Changing a minibinder against a DUF4440 protein

The target is a DUF4440 domain-containing protein from Actinomycetes.

Target sequence: MATTEDVLALCRRWVTAELAGDAEQLDRLGADDFTLVGPAGFVLDRAQWLGRFGPQGLSMQRLEWAPDSVRVYGDAAVVVGSQEQEATFAGNRADGRFRVTHTAVRQHGEWRLAAIQFSPLGGPGPFAGAPKREASAR

Starting binder: GVEAVFRHAYENPGDKSLVREFFDEVERRAGSNDGIVSREDLENYLAELEDPEDREILRARVEFLRKKAGGDLFSFKQFLFLLSLFAIFRYQNQ

This is the structural model for those sequences.
């Protein structure tokens, strides 16, 4: 069974759809309760995830994604990888490097994305981690 | 008002000046100068707004931050990003 290849193919179709801003394709790739956890810890539900590409939305100019591992547990799979991107969001650069985890489920014989979670690895964008507070005087 | 600030930023992505002024005013009212605004700072600012429309508009954004942000402290970049995300959802249906 080429189950690992099927899961990687799902992730590569996701890359293509992200680059194209193709919300219709992402809709087909996502499970009903899809959730995205962003690099700064924000959470998008499925509709918000699909809605990222509005008039001033996400425009992905470059997306290089590579899997590090693929693990399959019956009808569930976890892919850990990395992503480097050049992007614009709301008129600002949203470049960055991320550790990315895809969680996939098989439903009716088809693999779908159940969740994607990002952790920042660096870059100039707004995803550099939690803001810090100035230390208290005294 | 408050919607004009956020709508202007959405419609004019190269001009962050009105959102910057808003962020700085909230920071000033909170008595801080570390480049950070908290959700509590926004709630306190919201409570002092006199215009009911401005209150409702800011309240919606504070609720978005409560539900969807990864924390309660925002640099200007994170504030702009998160509220730009809200603006896409808000203004796509105009």
């Amino acid at each position: 069974m080429a189950t690992t290849e099927d899961v990687l193919a799902l992730c590569r179709r996701w890359v293509t759809a992200e680059l194209a801003g193709d919300a219709e394709q992402l809709d087909r790739l996502g499970a009903d309760d899809f959730t995205l956890v962003g690099p700064a810890g924000f959470v998008l539900d499925r509709a918000q995830w699909l809605g990222r590409f509005g008039p001033q939305g996400l425009s992905m100019q470059r997306l290089e994604w590579a899997p590090d591992s693929v693990r399959v547990y019956g009808d569930a799979a976890v892919v850990v990888g990395s992503q480097e991107q050049e992007a614009t969001f709301a008129g600002n650069r949203a470049d960055g490097r991320f550790r990315v985890t895809h969680t996939a489920v098989r439903q009716h014989g088809e693999w779908r994305l159940a969740a994607i979670q990002f952790s920042p690895l660096g870059g100039p964008g707004p995803f550099a981690g939690a803001p810090k507070r100035e230390a208290s005087a005294r | 008002g408050v919607e004009a600030v956020f709508r202007h930023a959405y419609e004019n992505p190269g001009d962050k000046s009105l959102v910057r002024e808003f962020f700085d005013e909230v920071e000033r009212r909170a008595g801080s100068n570390d480049g950070i605004v908290s959700r509590e700072d926004l709630e306190n600012y919201l409570a002092e707004l006199e215009d009911p429309e401005d209150r409702e508009i800011l309240r919606a954004r504070v609720e978005f931050l409560r539900k969807k942000a990864g924390g309660d402290l925002f640099s200007f970049k994170q504030f702009l990003f998160l509220l730009s995300l809200f603006a896409i959802f808000r203004y796509q249906n105009q």

Every structure and binding effect here is a computed prediction, presumably a reasonable guess, but never measured.

1. If we introduce D34→G + F74→M into the parent sequence, our best binder so far, should we expect improvement? Binder D34 forms a salt bridge with target R133, and F74 grazes target P131. Prediction: no, expect a steep decline. The variant has no reliable placement on the target. Glycine cannot keep the salt bridge, which may contribute.

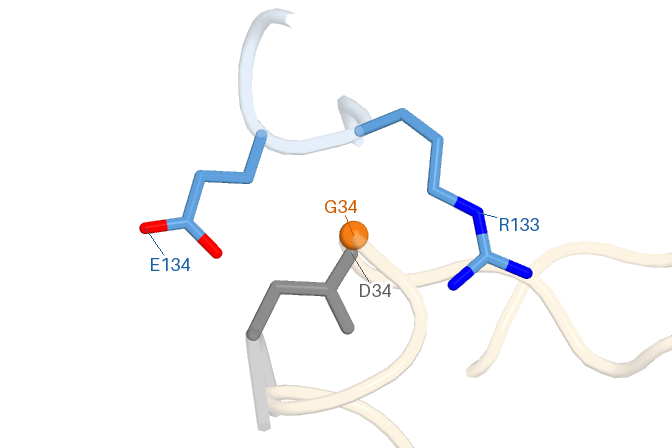
D34→G overlaid on the parent's pose near R133 and E134, with the old side chain gray, the new orange and target residues blue. The close-ups each come from a single predicted structure, whose polar contacts are dashed; the text counts only contacts that most of the models share.

2. Does S38→E + Q92→S tend to improve or spoil predicted binding? Binder loop residue S38 brushes target R133, and Q92 brushes target G51, G54 and P55. Prediction: it spoils it badly. No dependable pose emerges, which such light contacts do not explain.

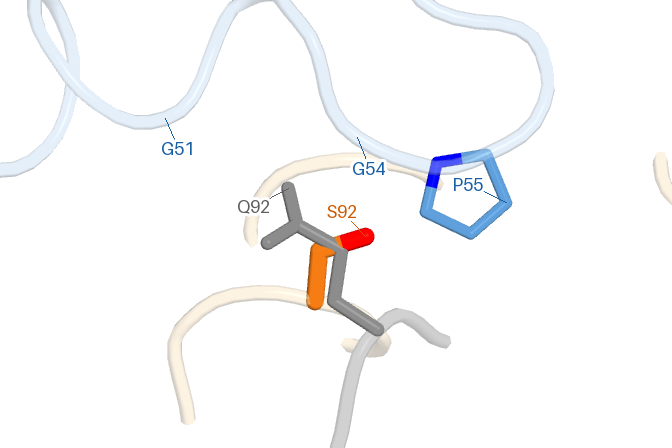
Q92→S near target G51, G54 and P55.

3. Is modelled binding diminished in the R59→E + K68→R + A69→V variant? Binder K68 bonds backbone to backbone with target V43, and its other bonds reach target D45 and Q48. A69 skims target G41 and F42, while R59 has no lasting contact. Prediction: yes, diminished. The pose becomes uncertain, and no single mutation can be blamed.

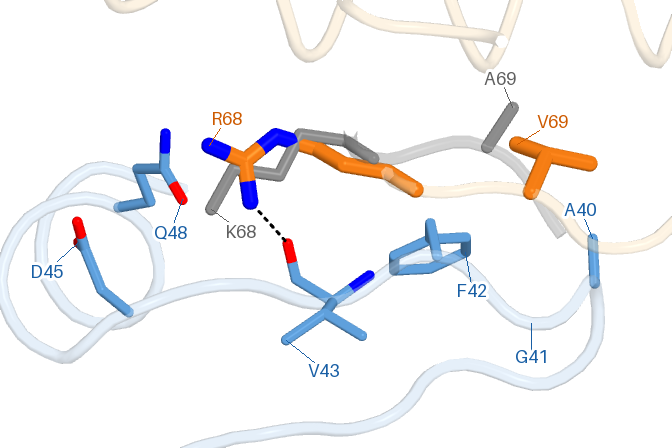
K68→R + A69→V near target A40 to V43, D45 and Q48.

4. Does D41→E + S84→Y weaken the modelled interaction? Binder D41 pairs with target R133, and S84 rests against target F89. Prediction: yes, greatly. No convincing complex forms. Tyrosine may be too bulky here, or the longer acid may misplace its charge.

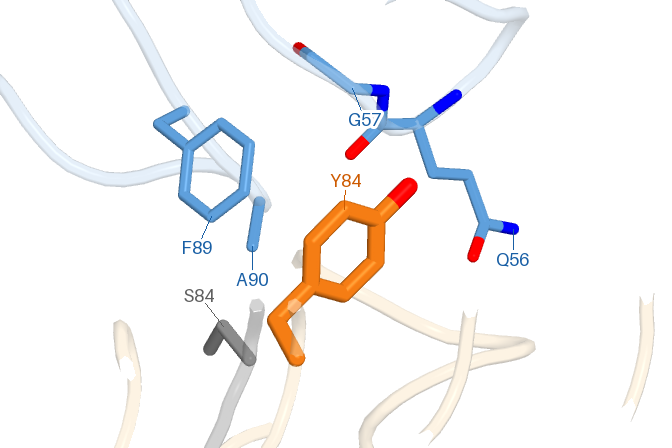
S84→Y near target Q56, G57, F89 and A90.

5. Claim: N33→T + A69→V + K77→E is predicted to beat the parent sequence. Agree or disagree? Binder N33 has no regular partner, A69 skims target G41 and F42, and K77 hydrogen-bonds to target P124's backbone and lies against P126. Prediction: disagree; it is about equal. Binder E77 lies against target G125 and P126 without that bond, and K68 loses its salt bridge. In possible compensation, V69 meets target F42 and binder G14 bonds to target A90's backbone.

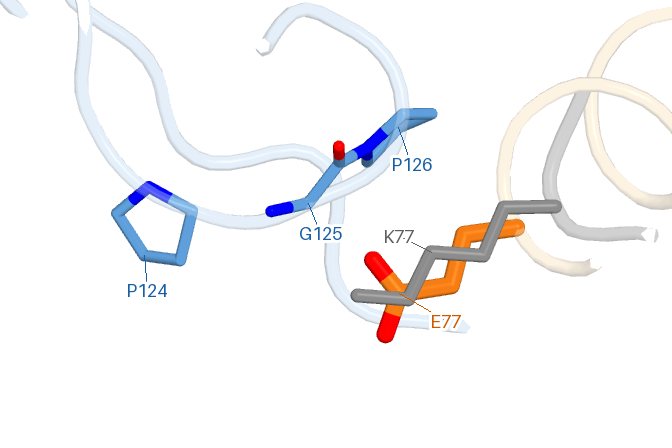
K77→E near target P124, G125 and P126.

6. Any predicted benefit from Y10→F + K77→L? Binder Y10 leans on target Q56, and K77 holds target P124 and P126. Prediction: none; it is a serious liability. The binder finds no trustworthy pose. Both side chains lose polar groups, but variant 5 tolerated losing K77's bond, so that alone seems an insufficient explanation.

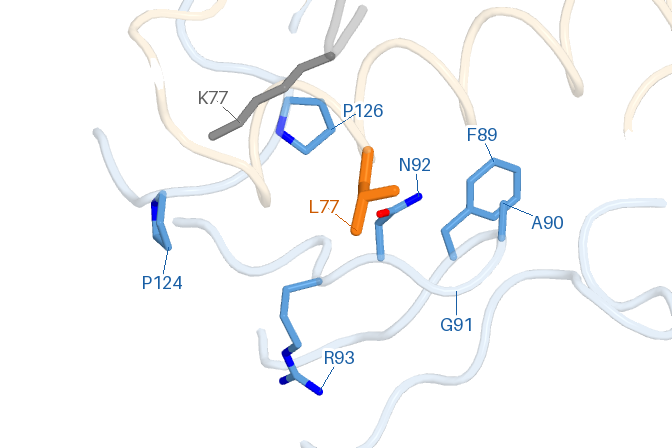
K77→L overlaid on the parent's pose near target F89 to R93, P124 and P126.

7. Should we expect G70→V + Q78→V to improve the binder? Binder G70 lightly touches target A40 to F42, while Q78 bonds to target G129's backbone and contacts P131. Prediction: no, expect a decline. Placement becomes doubtful. Valine may strain the glycine's loop, and it cannot supply glutamine's side-chain hydrogen bond.

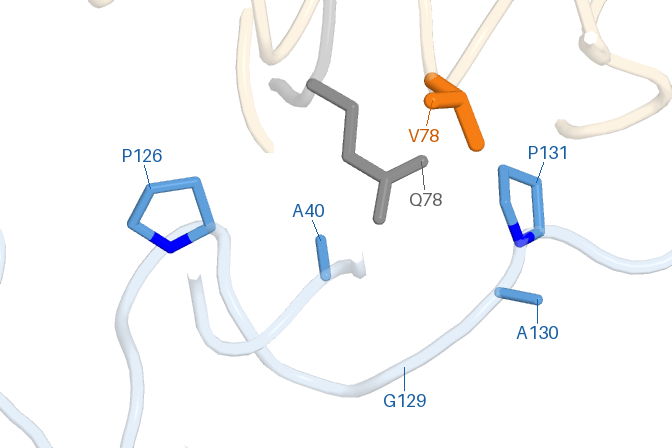
Q78→V overlaid on the parent's pose near target A40, P126 and G129 to P131.

8. Would you expect E43→R + K68→N to improve or spoil binding? Binder E43 makes no sustained contact, and K68 engages target V43, D45 and Q48. Prediction: it improves it, and this becomes the parent sequence. N68 gives up the salt bridge, keeps a bond to target Q48 and adds another to V43's backbone. Asparagine's amide plausibly suits this strand edge, though binder R43, still without a partner, could help indirectly.

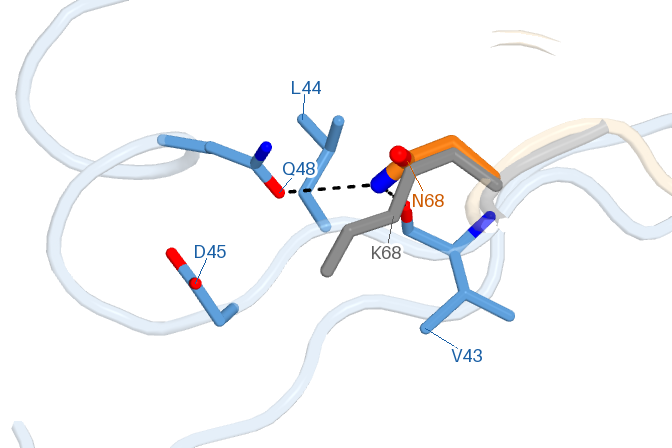
K68→N near target V43, L44, D45 and Q48.

9. Is predicted binding diminished by S75→F + Q78→W? Binder S75 grazes target P131, and Q78 sits against it. Prediction: yes, sharply. No credible pose remains, perhaps because two large rings crowd this target loop.

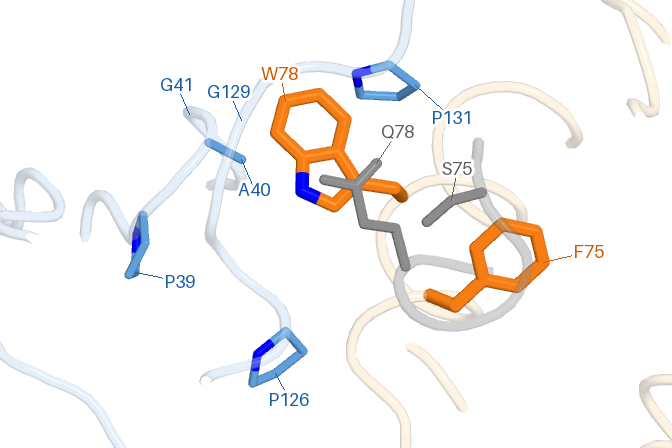
S75→F + Q78→W overlaid on the parent's pose near target P39 to G41, P126, G129 and P131.

10. Does A69→V + I88→L weaken the modelled interaction? Binder A69 skims target G41 and F42, and I88 contacts target Q56, G57 and F89. Prediction: no, it tightens, and both mutations are kept. V69 touches only lightly, while L88 settles against target R52 and Q56. Binder P13 gains target P55, and G14 and N68 gain backbone bonds to target A90 and F42, though some contacts with target F42, Q48 and G51 fade. Leucine's different branching may let the binder seat better.

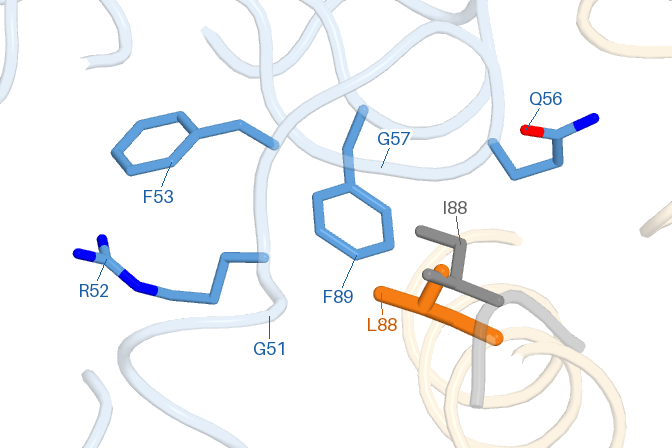
I88→L near target G51, R52, F53, Q56, G57 and F89.

11. Claim: N33→T + N68→R should outperform the parent sequence. Do you agree? Binder N33 has no regular partner, and N68 lies against target F42 and bonds to the F42 and V43 backbones. Prediction: disagree; it binds worse. R68 merely repeats those contacts. Binder L88 gains target F89 and P13 loses target A90, leaving the decline without a clear cause.

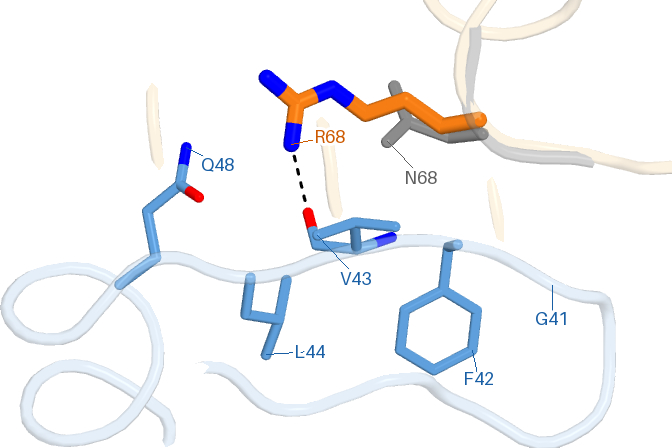
N68→R near target G41 to L44 and Q48.

12. Any expected gain from N68→Q + L80→K + F81→Y? Binder N68 holds target F42 and V43, L80 touches target N92, and F81 nestles among target F42, F89, P126 and F127. Prediction: none; it is a major liability. Q68 keeps its hold and K80 bonds to target N92, but Y81 loses target F42. Binder P13 also loses target P55, and G14 its bond to A90. A hydroxyl may fit poorly in this nonpolar cluster, despite new hydrogen bonds elsewhere.

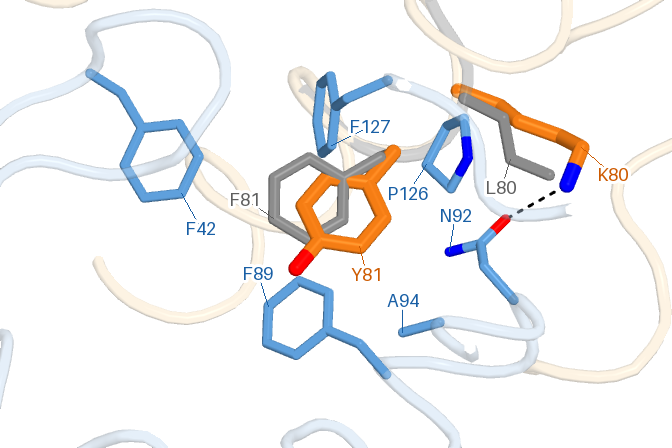
L80→K + F81→Y near target F42, F89, N92, A94, P126 and F127.

13. If we introduce K77→E + L82→F, should we expect improvement? Binder K77 holds target P124 and P126, and L82 brushes target F42. Prediction: no, expect a large decline. E77 retains only glancing contacts, and F82 meets target A40. The binder's P13 and G14 again lose target P55 and A90, and Q78 loses P131. The larger ring may shift the binder.

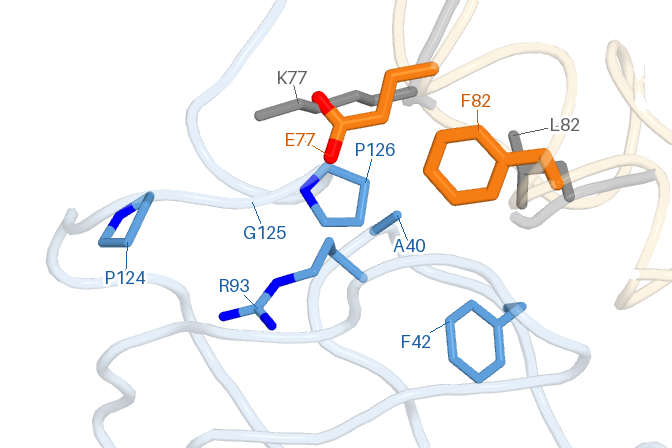
K77→E + L82→F near target A40, F42, R93 and P124 to P126.

14. Is L82→V + L88→M likely to improve or spoil binding? Binder L82 brushes target F42, and L88 rests on target R52 and Q56. Prediction: it spoils it severely. V82 loses contact, M88 trades target Q56 for F89, and binder P13 and G14 release target P55 and A90. Precise shape seems to matter, since all these side chains are nonpolar.

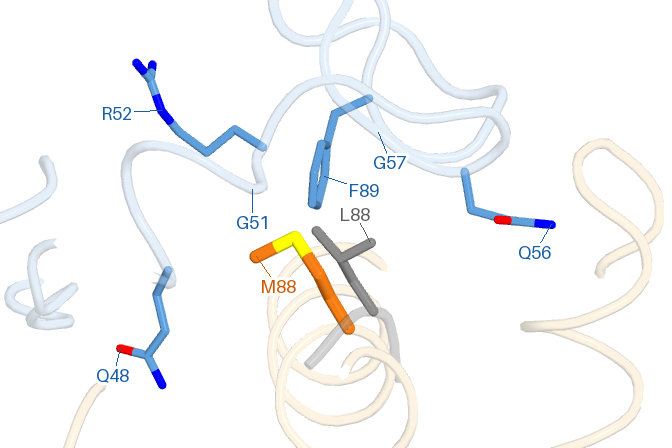
L88→M near target Q48, G51, R52, Q56, G57 and F89.

15. Is modelled binding diminished in the N68→R + S84→T + Q92→K variant? Binder N68 holds target F42 and V43, S84 touches target F89, and Q92 bonds to target G51's backbone. Prediction: no, it is enhanced, and all three are kept. R68 bonds to target V43 and Q48 and restores the D45 salt bridge. T84 reaches both target F89 and A90, and K92 keeps the G51 bond, although binder Q78 loses contacts. Arginine also appears in variants 3 and 11, so its value probably depends on the accompanying mutations.

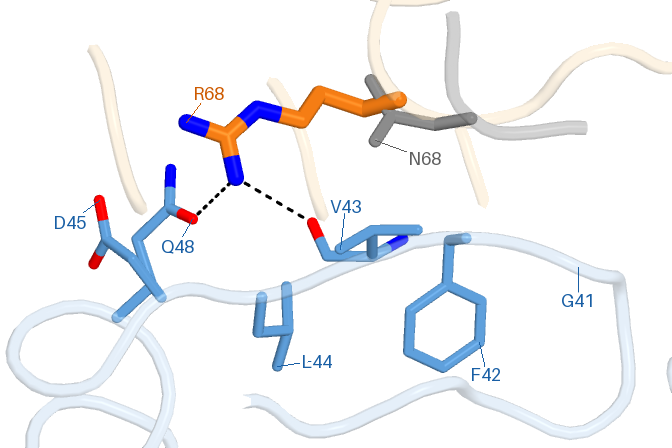
N68→R near target G41 to D45 and Q48.

16. Does S32→V + K77→E weaken the predicted interaction? Binder S32 grazes target R133, and K77 holds target P124 and P126. Prediction: yes, it weakens. V32 still grazes, and binder R68 gains a backbone bond to target F42, but E77 loses the P124 bond. Glutamate cannot donate to a backbone carbonyl, a possible cost that variant 5 may have offset.

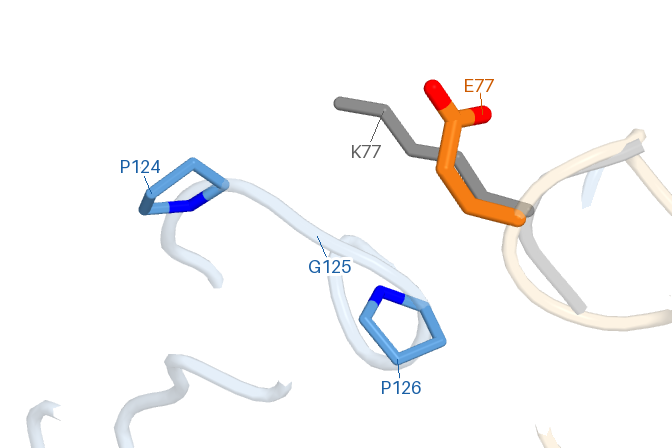
K77→E near target P124, G125 and P126.

Variant 15 is the best overall, predicted to bind far better than the start, in a confidently modelled complex. It carries E43→R + K68→R + A69→V + S84→T + I88→L + Q92→K.

Final binder: GVEAVFRHAYENPGDKSLVREFFDEVERRAGSNDGIVSREDLRNYLAELEDPEDREILRARVEFLRKRVGGDLFSFKQFLFLLTLFALFRYKNQ

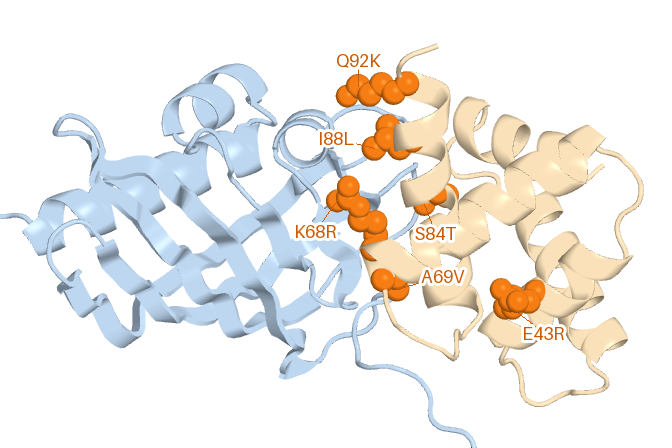
The final complex, with the target pale blue, the binder pale orange and side chains changed from the start as orange spheres.

What does this target want? The predictions favor a nonpolar core, with binder F81 and L85 against target F42 and F89, V69 beside F42, a small T84 at F89 and A90, and L88 at R52 and Q56. They favor an undisturbed binder loop at P13 and G14, meeting target P55 and A90.

Around that core, they favor hydrogen-bond donors for the target's backbone: binder asparagine or, in a suitable context, arginine at 68 for V43, K77 for P124 and K92 for G51. Binder D34 supplies an acid for target R133, with I36 and L73 packed alongside.

They disfavor variants that put new aromatic rings at binder 75, 78, 82 or 84, add a hydroxyl at 81 or remove the acid at 34. Because mutations always come in groups, each of these preferences remains an inference.